Interviewer: The target is an HTH tetR-type domain-containing protein: MTDTKTKIAAGLERAFAARGFAEPSVEDLRDAAGVSLRTLYKYTPSRADMVVAALEHRHGRYLAHLFEDLPETQQAVLDALFERVGDWMAAEAAHGCLFHGAVAAEPGSEGLRELLTRHKAEVARRAAAATGLDGREIELLVILEGLTQTWSLHRDAAVTSAKRLGHGLRMNGAA

The starting minibinder is: SLISEEQLAAMSNAQKAEFFSRNPRAVRAMSGRDREKLLESLARVFEATDEPGEEDVLRAFFA

In silico complex, binder last:
Amino acid sequence: MTDTKTKIAAGLERAFAARGFAEPSVEDLRDAAGVSLRTLYKYTPSRADMVVAALEHRHGRYLAHLFEDLPETQQAVLDALFERVGDWMAAEAAHGCLFHGAVAAEPGSEGLRELLTRHKAEVARRAAAATGLDGREIELLVILEGLTQTWSLHRDAAVTSAKRLGHGLRMNGAA
Amino acid sequence: SLISEEQLAAMSNAQKAEFFSRNPRAVRAMSGRDREKLLESLARVFEATDEPGEEDVLRAFFA
């Protein structure tokens, strides 16, 4: 039951992440989801619903990737978060942040903009809490988004720069 | 559009399957976007009618 919904969302995420939001046919999406077309539409009644299901699944995966098994100190957590963003970009996001990609593909979608906003706000909230930077969520998000946007251009150097900026944020926040 | 959601709702699933079986060129000639919109209309009708034979309709649609 819940396994079916999760299976569908995971398959849709893989298809959209690999091929973008416009290219896969509904038959391709059915095959990726691993269910009948009737079942696919029962859980995700439209392509818009399929995109949302894929993004919600990716949100959960990204949060787990960043925030599971954190180091013991706030400074080590901050460094680990930037390293994990880099790892995610290498393994899961060769074409950039899928959430920004979805909004770019459907700029008139209020639902996708809200989803993007909630996703980034939750990442920033958890990052601030885990690093002792409560109240600095927007500054953290700027660093995280800059790393995400520039990783394809600068790879490990973007991660190193994010760590440097994050260290500066902690030092200034402590002052 | 090839057929409206209202027209689909007025048909049994046997009638829908027959309709698509007799019009395969017309379905294949639709743009991908229009085919998806028609499929979404079918899905809404399936949920509203809860009638057996939905898979036969889809099989005919994709034939």

Designer: All structures and binding changes here come from a model's predictions for each variant, not from measurement.

Interviewer: What happens with tyrosine in place of the binder's Leu58?

Designer: Predicted affinity is about the same. Tyrosine lies against the target's Leu37 and Arg38 just as leucine does, gaining no new partner. The starting design remains the parent, the best so far and the base for the next trial.

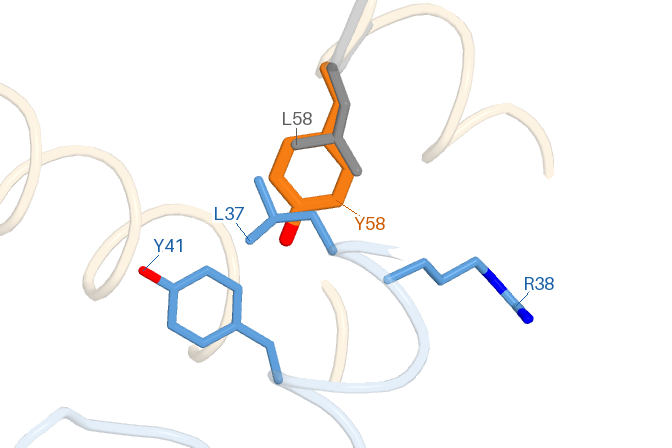
Tyrosine in place of Leu58 near target Leu37, Arg38 and Tyr41, with the old side chain gray, the new one orange and target residues blue. Here and below, any dashes link polar atoms that lie close in one sampled model; only those that persist from model to model count as bonds in the text.

Interviewer: And valine in place of Glu54?

Designer: Predicted affinity is lower. Glu54 forms a salt bridge with target Arg38, which valine cannot do. That loss is a plausible cause, though the model cannot place this variant reliably.

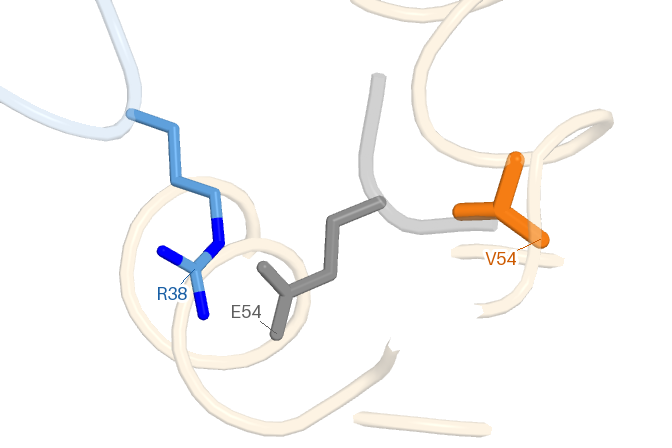
Valine in place of Glu54, overlaid on the parent's pose beside target Arg38.

Interviewer: What about histidine in place of Glu40?

Designer: It gives far lower predicted affinity. Glu40 rests against target Ser46 and hydrogen-bonds to the backbone of target Arg47. A ring may fit that spot poorly, but the variant's binding position is uncertain.

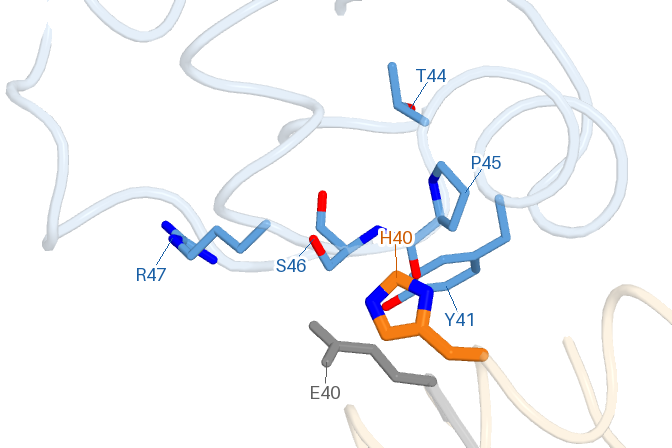
Histidine in place of Glu40, overlaid on the parent's pose near target Tyr41, Ser46 and Arg47.

Interviewer: How does arginine in place of Gly32 fare?

Designer: Predicted affinity is far higher, and this becomes the parent. Glycine has no steady partner, whereas arginine hydrogen-bonds to the backbone of target Ala22, despite the like charge of target Arg47 nearby. Elsewhere, target Arg38 gains a salt bridge with binder Glu47 and loses touch with binder Leu58. Replacing flexible glycine may also steady the binder's fourth helix.

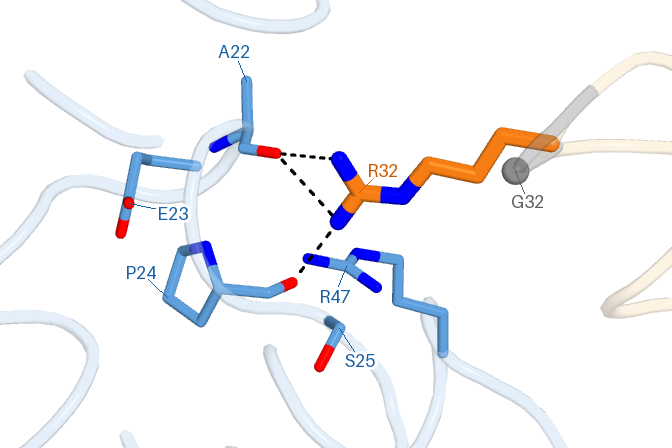
Arginine in place of Gly32, near target Ala22, Pro24 and Arg47.

Interviewer: Next is isoleucine in place of the binder's Glu47.

Designer: Predicted affinity is higher, so the mutation is kept. Glutamate bridges to target Arg38 and leans on target Lys42; isoleucine gives up the bridge and nestles against both. Their long carbon stems probably suit a hydrophobic neighbor.

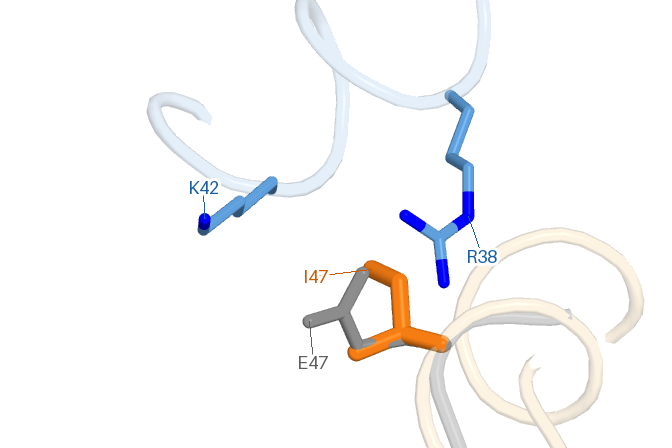
Isoleucine in place of Glu47, beside target Arg38 and Lys42.

Interviewer: What about serine in place of Arg32, together with leucine in place of Phe46?

Designer: Predicted affinity is essentially unchanged, and the parent stays. Serine drops arginine's hydrogen bonds to the target backbone, now at Ala22 and Pro24. Leucine, like phenylalanine, only grazes target Arg38, while binder Ile47 gains contact with target Tyr41. Either those bonds matter little or something compensates.

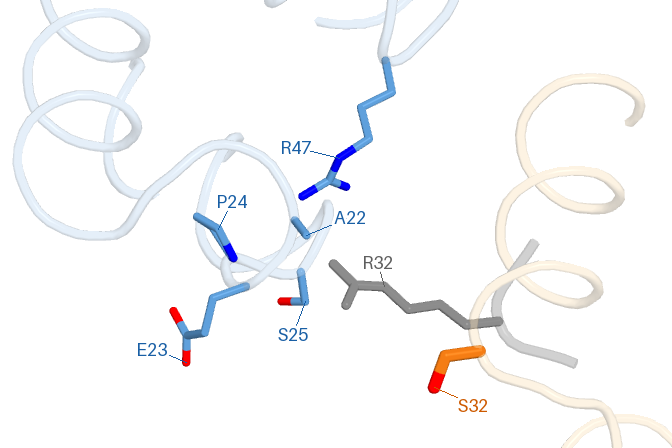
Serine in place of Arg32, near target Ala22, Pro24 and Arg47.

Interviewer: And phenylalanine in place of Arg32?

Designer: That lowers predicted affinity. The ring settles against target Ser25, but the backbone hydrogen bonds disappear, and binder Glu36 loses contact with target Val26. A bulky aromatic seems ill suited to this target loop.

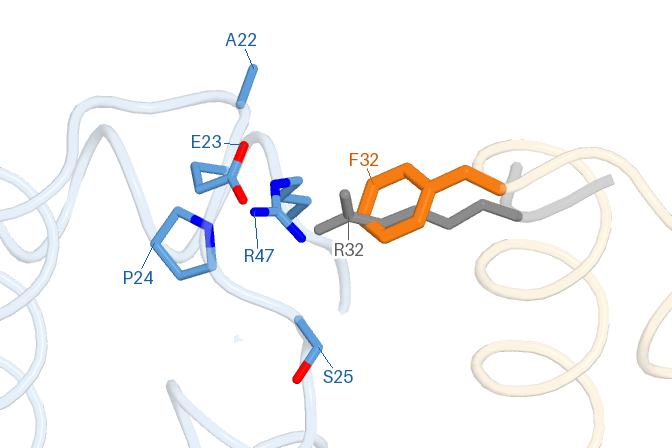
Phenylalanine in place of Arg32, near target Ala22, Pro24 and Ser25.

Interviewer: What does serine in place of Glu40 do?

Designer: Predicted affinity is much lower. In this parent, glutamate lies against target Tyr41 and Ser46. Serine keeps Tyr41 and hydrogen-bonds to the backbone of target Pro45, but loses Ser46. Given the histidine result, glutamate's particular shape or charge probably matters.

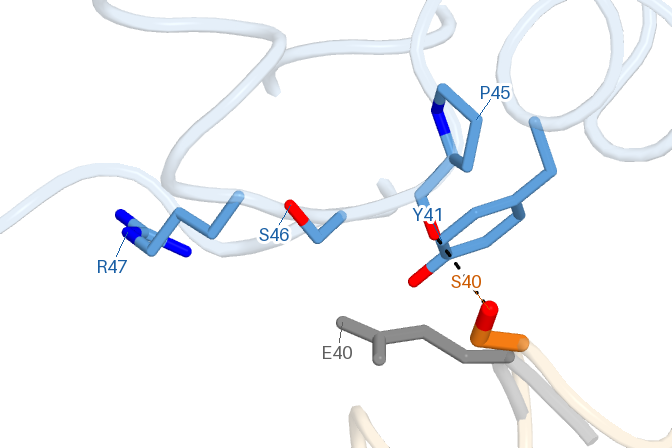
Serine in place of Glu40, beside target Tyr41, Pro45 and Ser46.

Interviewer: And glutamine in place of the binder's Phe46?

Designer: Predicted affinity comes out far lower, with no dependable placement of the binder. Phe46 only brushes target Arg38, so the contacts don't explain this. Its hydrophobic bulk may support the binder's own fold, as leucine's could.

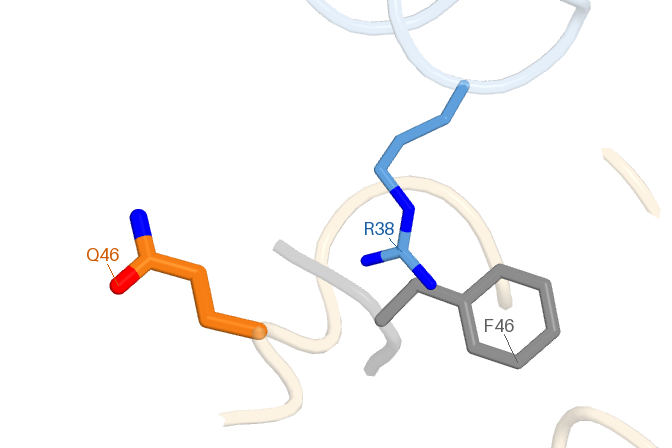
Glutamine in place of Phe46, near target Arg38.

Interviewer: The next trial pairs valine in place of Ala43 with glutamine in place of Glu54.

Designer: The pair has far lower predicted affinity. Valine touches target Tyr41 as alanine does, while glutamine reduces the salt bridge with target Arg38 to a hydrogen bond. The lost charge would fit the earlier result at position 54, but valine is also a poor helix former, so neither can be singled out.

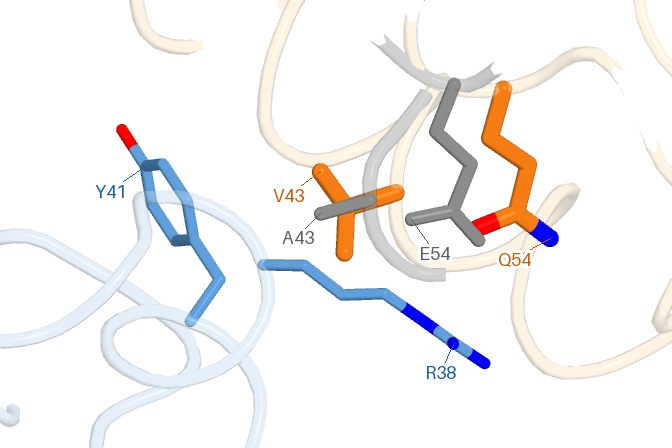
Valine in place of Ala43 and glutamine in place of Glu54, with target Arg38 and Tyr41.

Interviewer: What about methionine in place of Ala43, with leucine in place of Ile47?

Designer: Predicted affinity is higher, and both pass into the new parent. Alanine reaches only target Tyr41, whereas methionine also spans target Leu37 and Arg38. Leucine keeps isoleucine's contacts with target Arg38 and Lys42. Broader packing may explain the gain, though this trial cannot divide the credit.

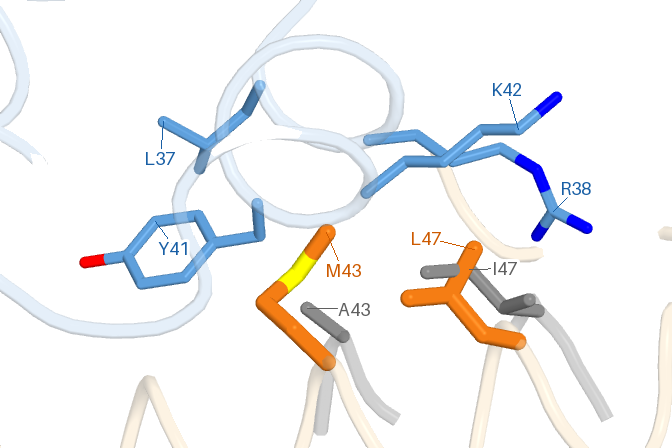
Methionine in place of Ala43 and leucine in place of Ile47, with target Leu37, Arg38, Tyr41 and Lys42.

Interviewer: And methionine in place of Leu39, plus tyrosine in place of Phe62?

Designer: Predicted affinity holds about level, so neither is kept. Methionine retains target Leu37 and Tyr41, and tyrosine retains target Glu27 and Leu37 while adding a hydrogen bond to Glu27. Other shifts may cancel out: binder Glu36 gains a hydrogen bond to the backbone of target Val26, for example, while binder Met43 parts from target Arg38.

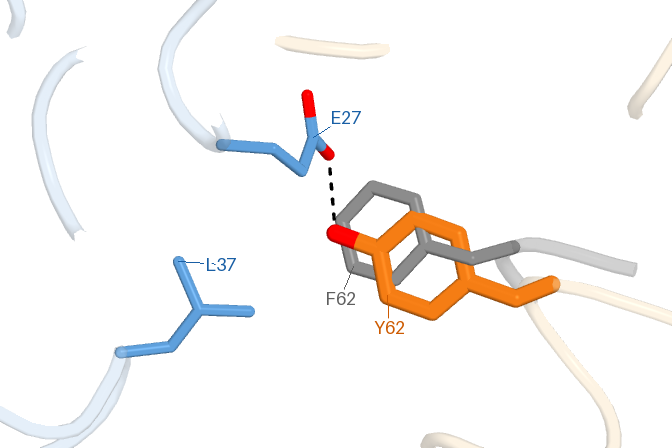
Tyrosine in place of Phe62, beside target Glu27 and Leu37.

Interviewer: How does lysine in place of the binder's Leu47 fare?

Designer: Predicted affinity is far lower. Leucine sits against target Arg38 and Lys42, where another positive charge would probably be repelled. The variant's own contacts are too uncertain to read.

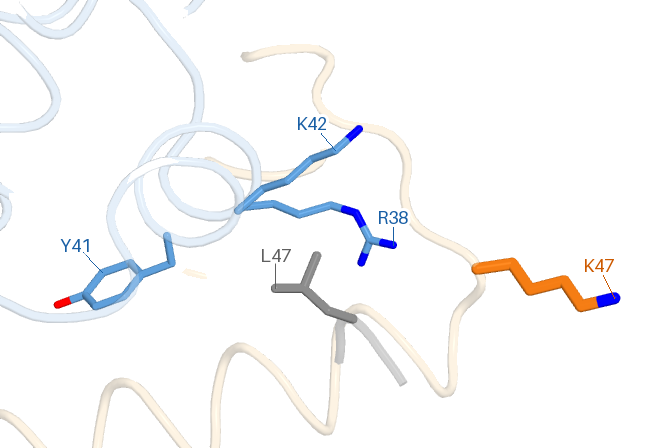
Lysine in place of Leu47, overlaid on the parent's pose near target Arg38, Tyr41 and Lys42.

Interviewer: And serine in place of Met43?

Designer: The result is lower predicted affinity. Serine still touches target Tyr41 but falls short of Leu37 and Arg38, which suggests that methionine's long nonpolar chain contributes by covering that patch.

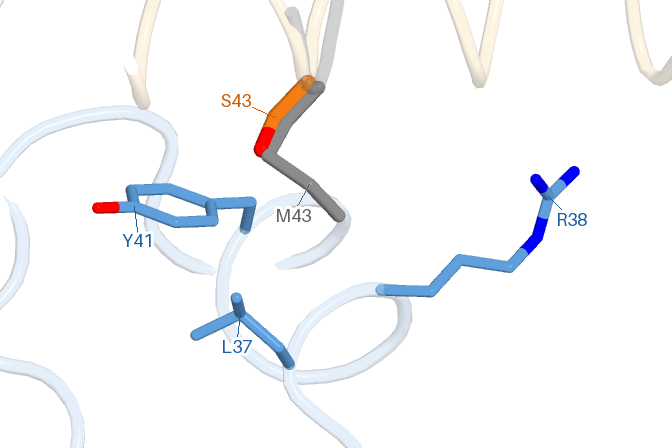
Serine in place of Met43, beside target Leu37, Arg38 and Tyr41.

Interviewer: What happens with lysine in place of Arg32?

Designer: Predicted affinity hardly moves, and arginine stays. Lysine hydrogen-bonds to the target backbone at Ala22 and Glu23 rather than Ala22 and Pro24, still close to target Arg47. Binder Leu39 also picks up target Val26. Either flexible, positive side chain appears to serve.

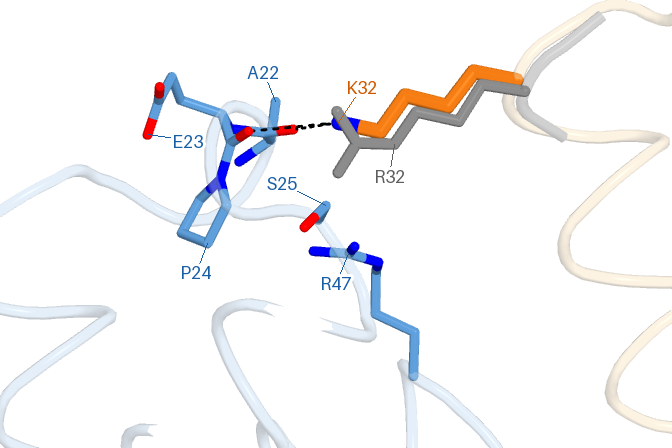
Lysine in place of Arg32, near target Ala22, Glu23, Pro24 and Arg47.

Interviewer: What about proline in place of Leu47, with valine in place of Phe62?

Designer: Together they give much lower predicted affinity. Leucine's packing against target Arg38 and Lys42 gives way to a hydrogen bond from proline's backbone to Arg38, and valine scarcely reaches phenylalanine's partners, target Glu27 and Leu37. Binder Leu58 loses Leu37 too. Proline may distort the helix, but either mutation could be responsible.

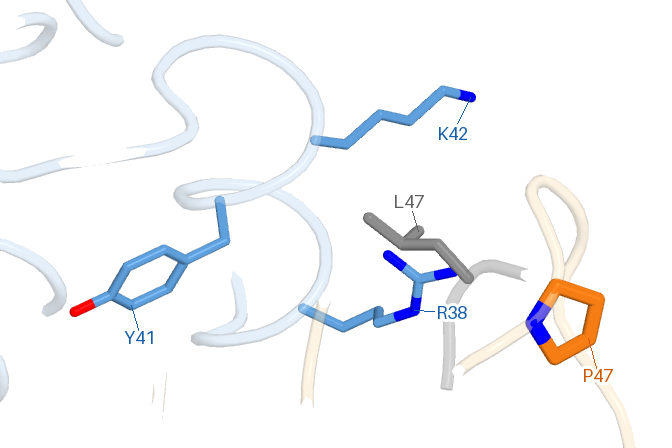
Proline in place of Leu47, near target Arg38, Tyr41 and Lys42.

Interviewer: On this parent, what do serine in place of Arg32 and leucine in place of Phe46 do?

Designer: Again predicted affinity is about the same, and the parent stands. Serine loses the bonds to the target loop, and position 46 loses a hydrogen bond from its backbone to target Arg38. New packing of binder Glu36 against target Arg47, and binder Leu47 against target Tyr41, may compensate. Arginine's earlier gain could also owe something simply to removing glycine.

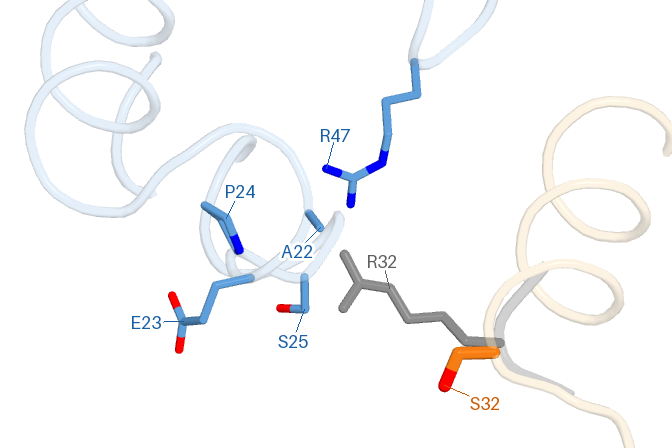
Serine in place of Arg32, with target Ala22 through Ser25 and Arg47.

Interviewer: And glutamate in place of Leu39?

Designer: Predicted affinity is lower. Leucine lies against target Leu37 and Tyr41. Glutamate keeps Tyr41 and hydrogen-bonds to it, but loses Leu37 and brings negative charge near target Glu27, which likely outweighs the new bond.

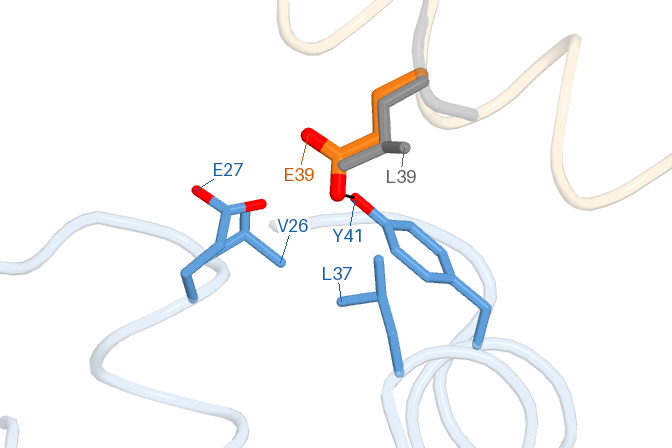
Glutamate in place of Leu39, near target Glu27, Leu37 and Tyr41.

Interviewer: Which design ranks best overall?

Designer: The one with arginine in place of Gly32, methionine in place of Ala43 and leucine in place of Glu47. Its interface is modelled confidently, and its predicted affinity is far higher than the starting design's.

Its sequence is: SLISEEQLAAMSNAQKAEFFSRNPRAVRAMSRRDREKLLESLMRVFLATDEPGEEDVLRAFFA

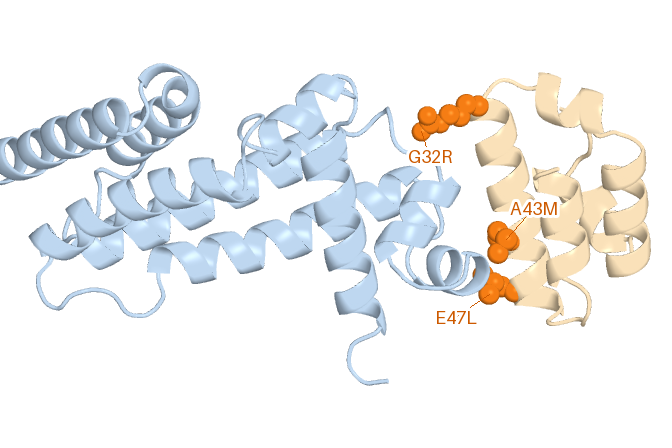
The whole final complex, with the target pale blue, the binder pale orange and side chains that differ from the start as orange spheres.

Interviewer: So what does this target want from a binder?

Designer: The predictions favor hydrophobic cover over target Leu37, Tyr41 and the stems of Arg38 and Lys42. The binder supplies it with Leu39, Met43 and Leu47 on its fourth helix, and Leu58 and Phe62 on its fifth. Acidic groups border that patch: binder Asp50 and Glu54 pair with target Arg38, and binder Glu36 with target Arg47. The predictions also favor glutamate at binder position 40, a hydrophobic residue at 46, and arginine or lysine at 32, where serine is tolerated alongside Leu46.

They disfavor glycine or phenylalanine at 32, glutamate at 39, histidine or serine at 40, serine at 43, glutamine at 46, either charge and possibly proline at 47, and losing the negative charge at 54.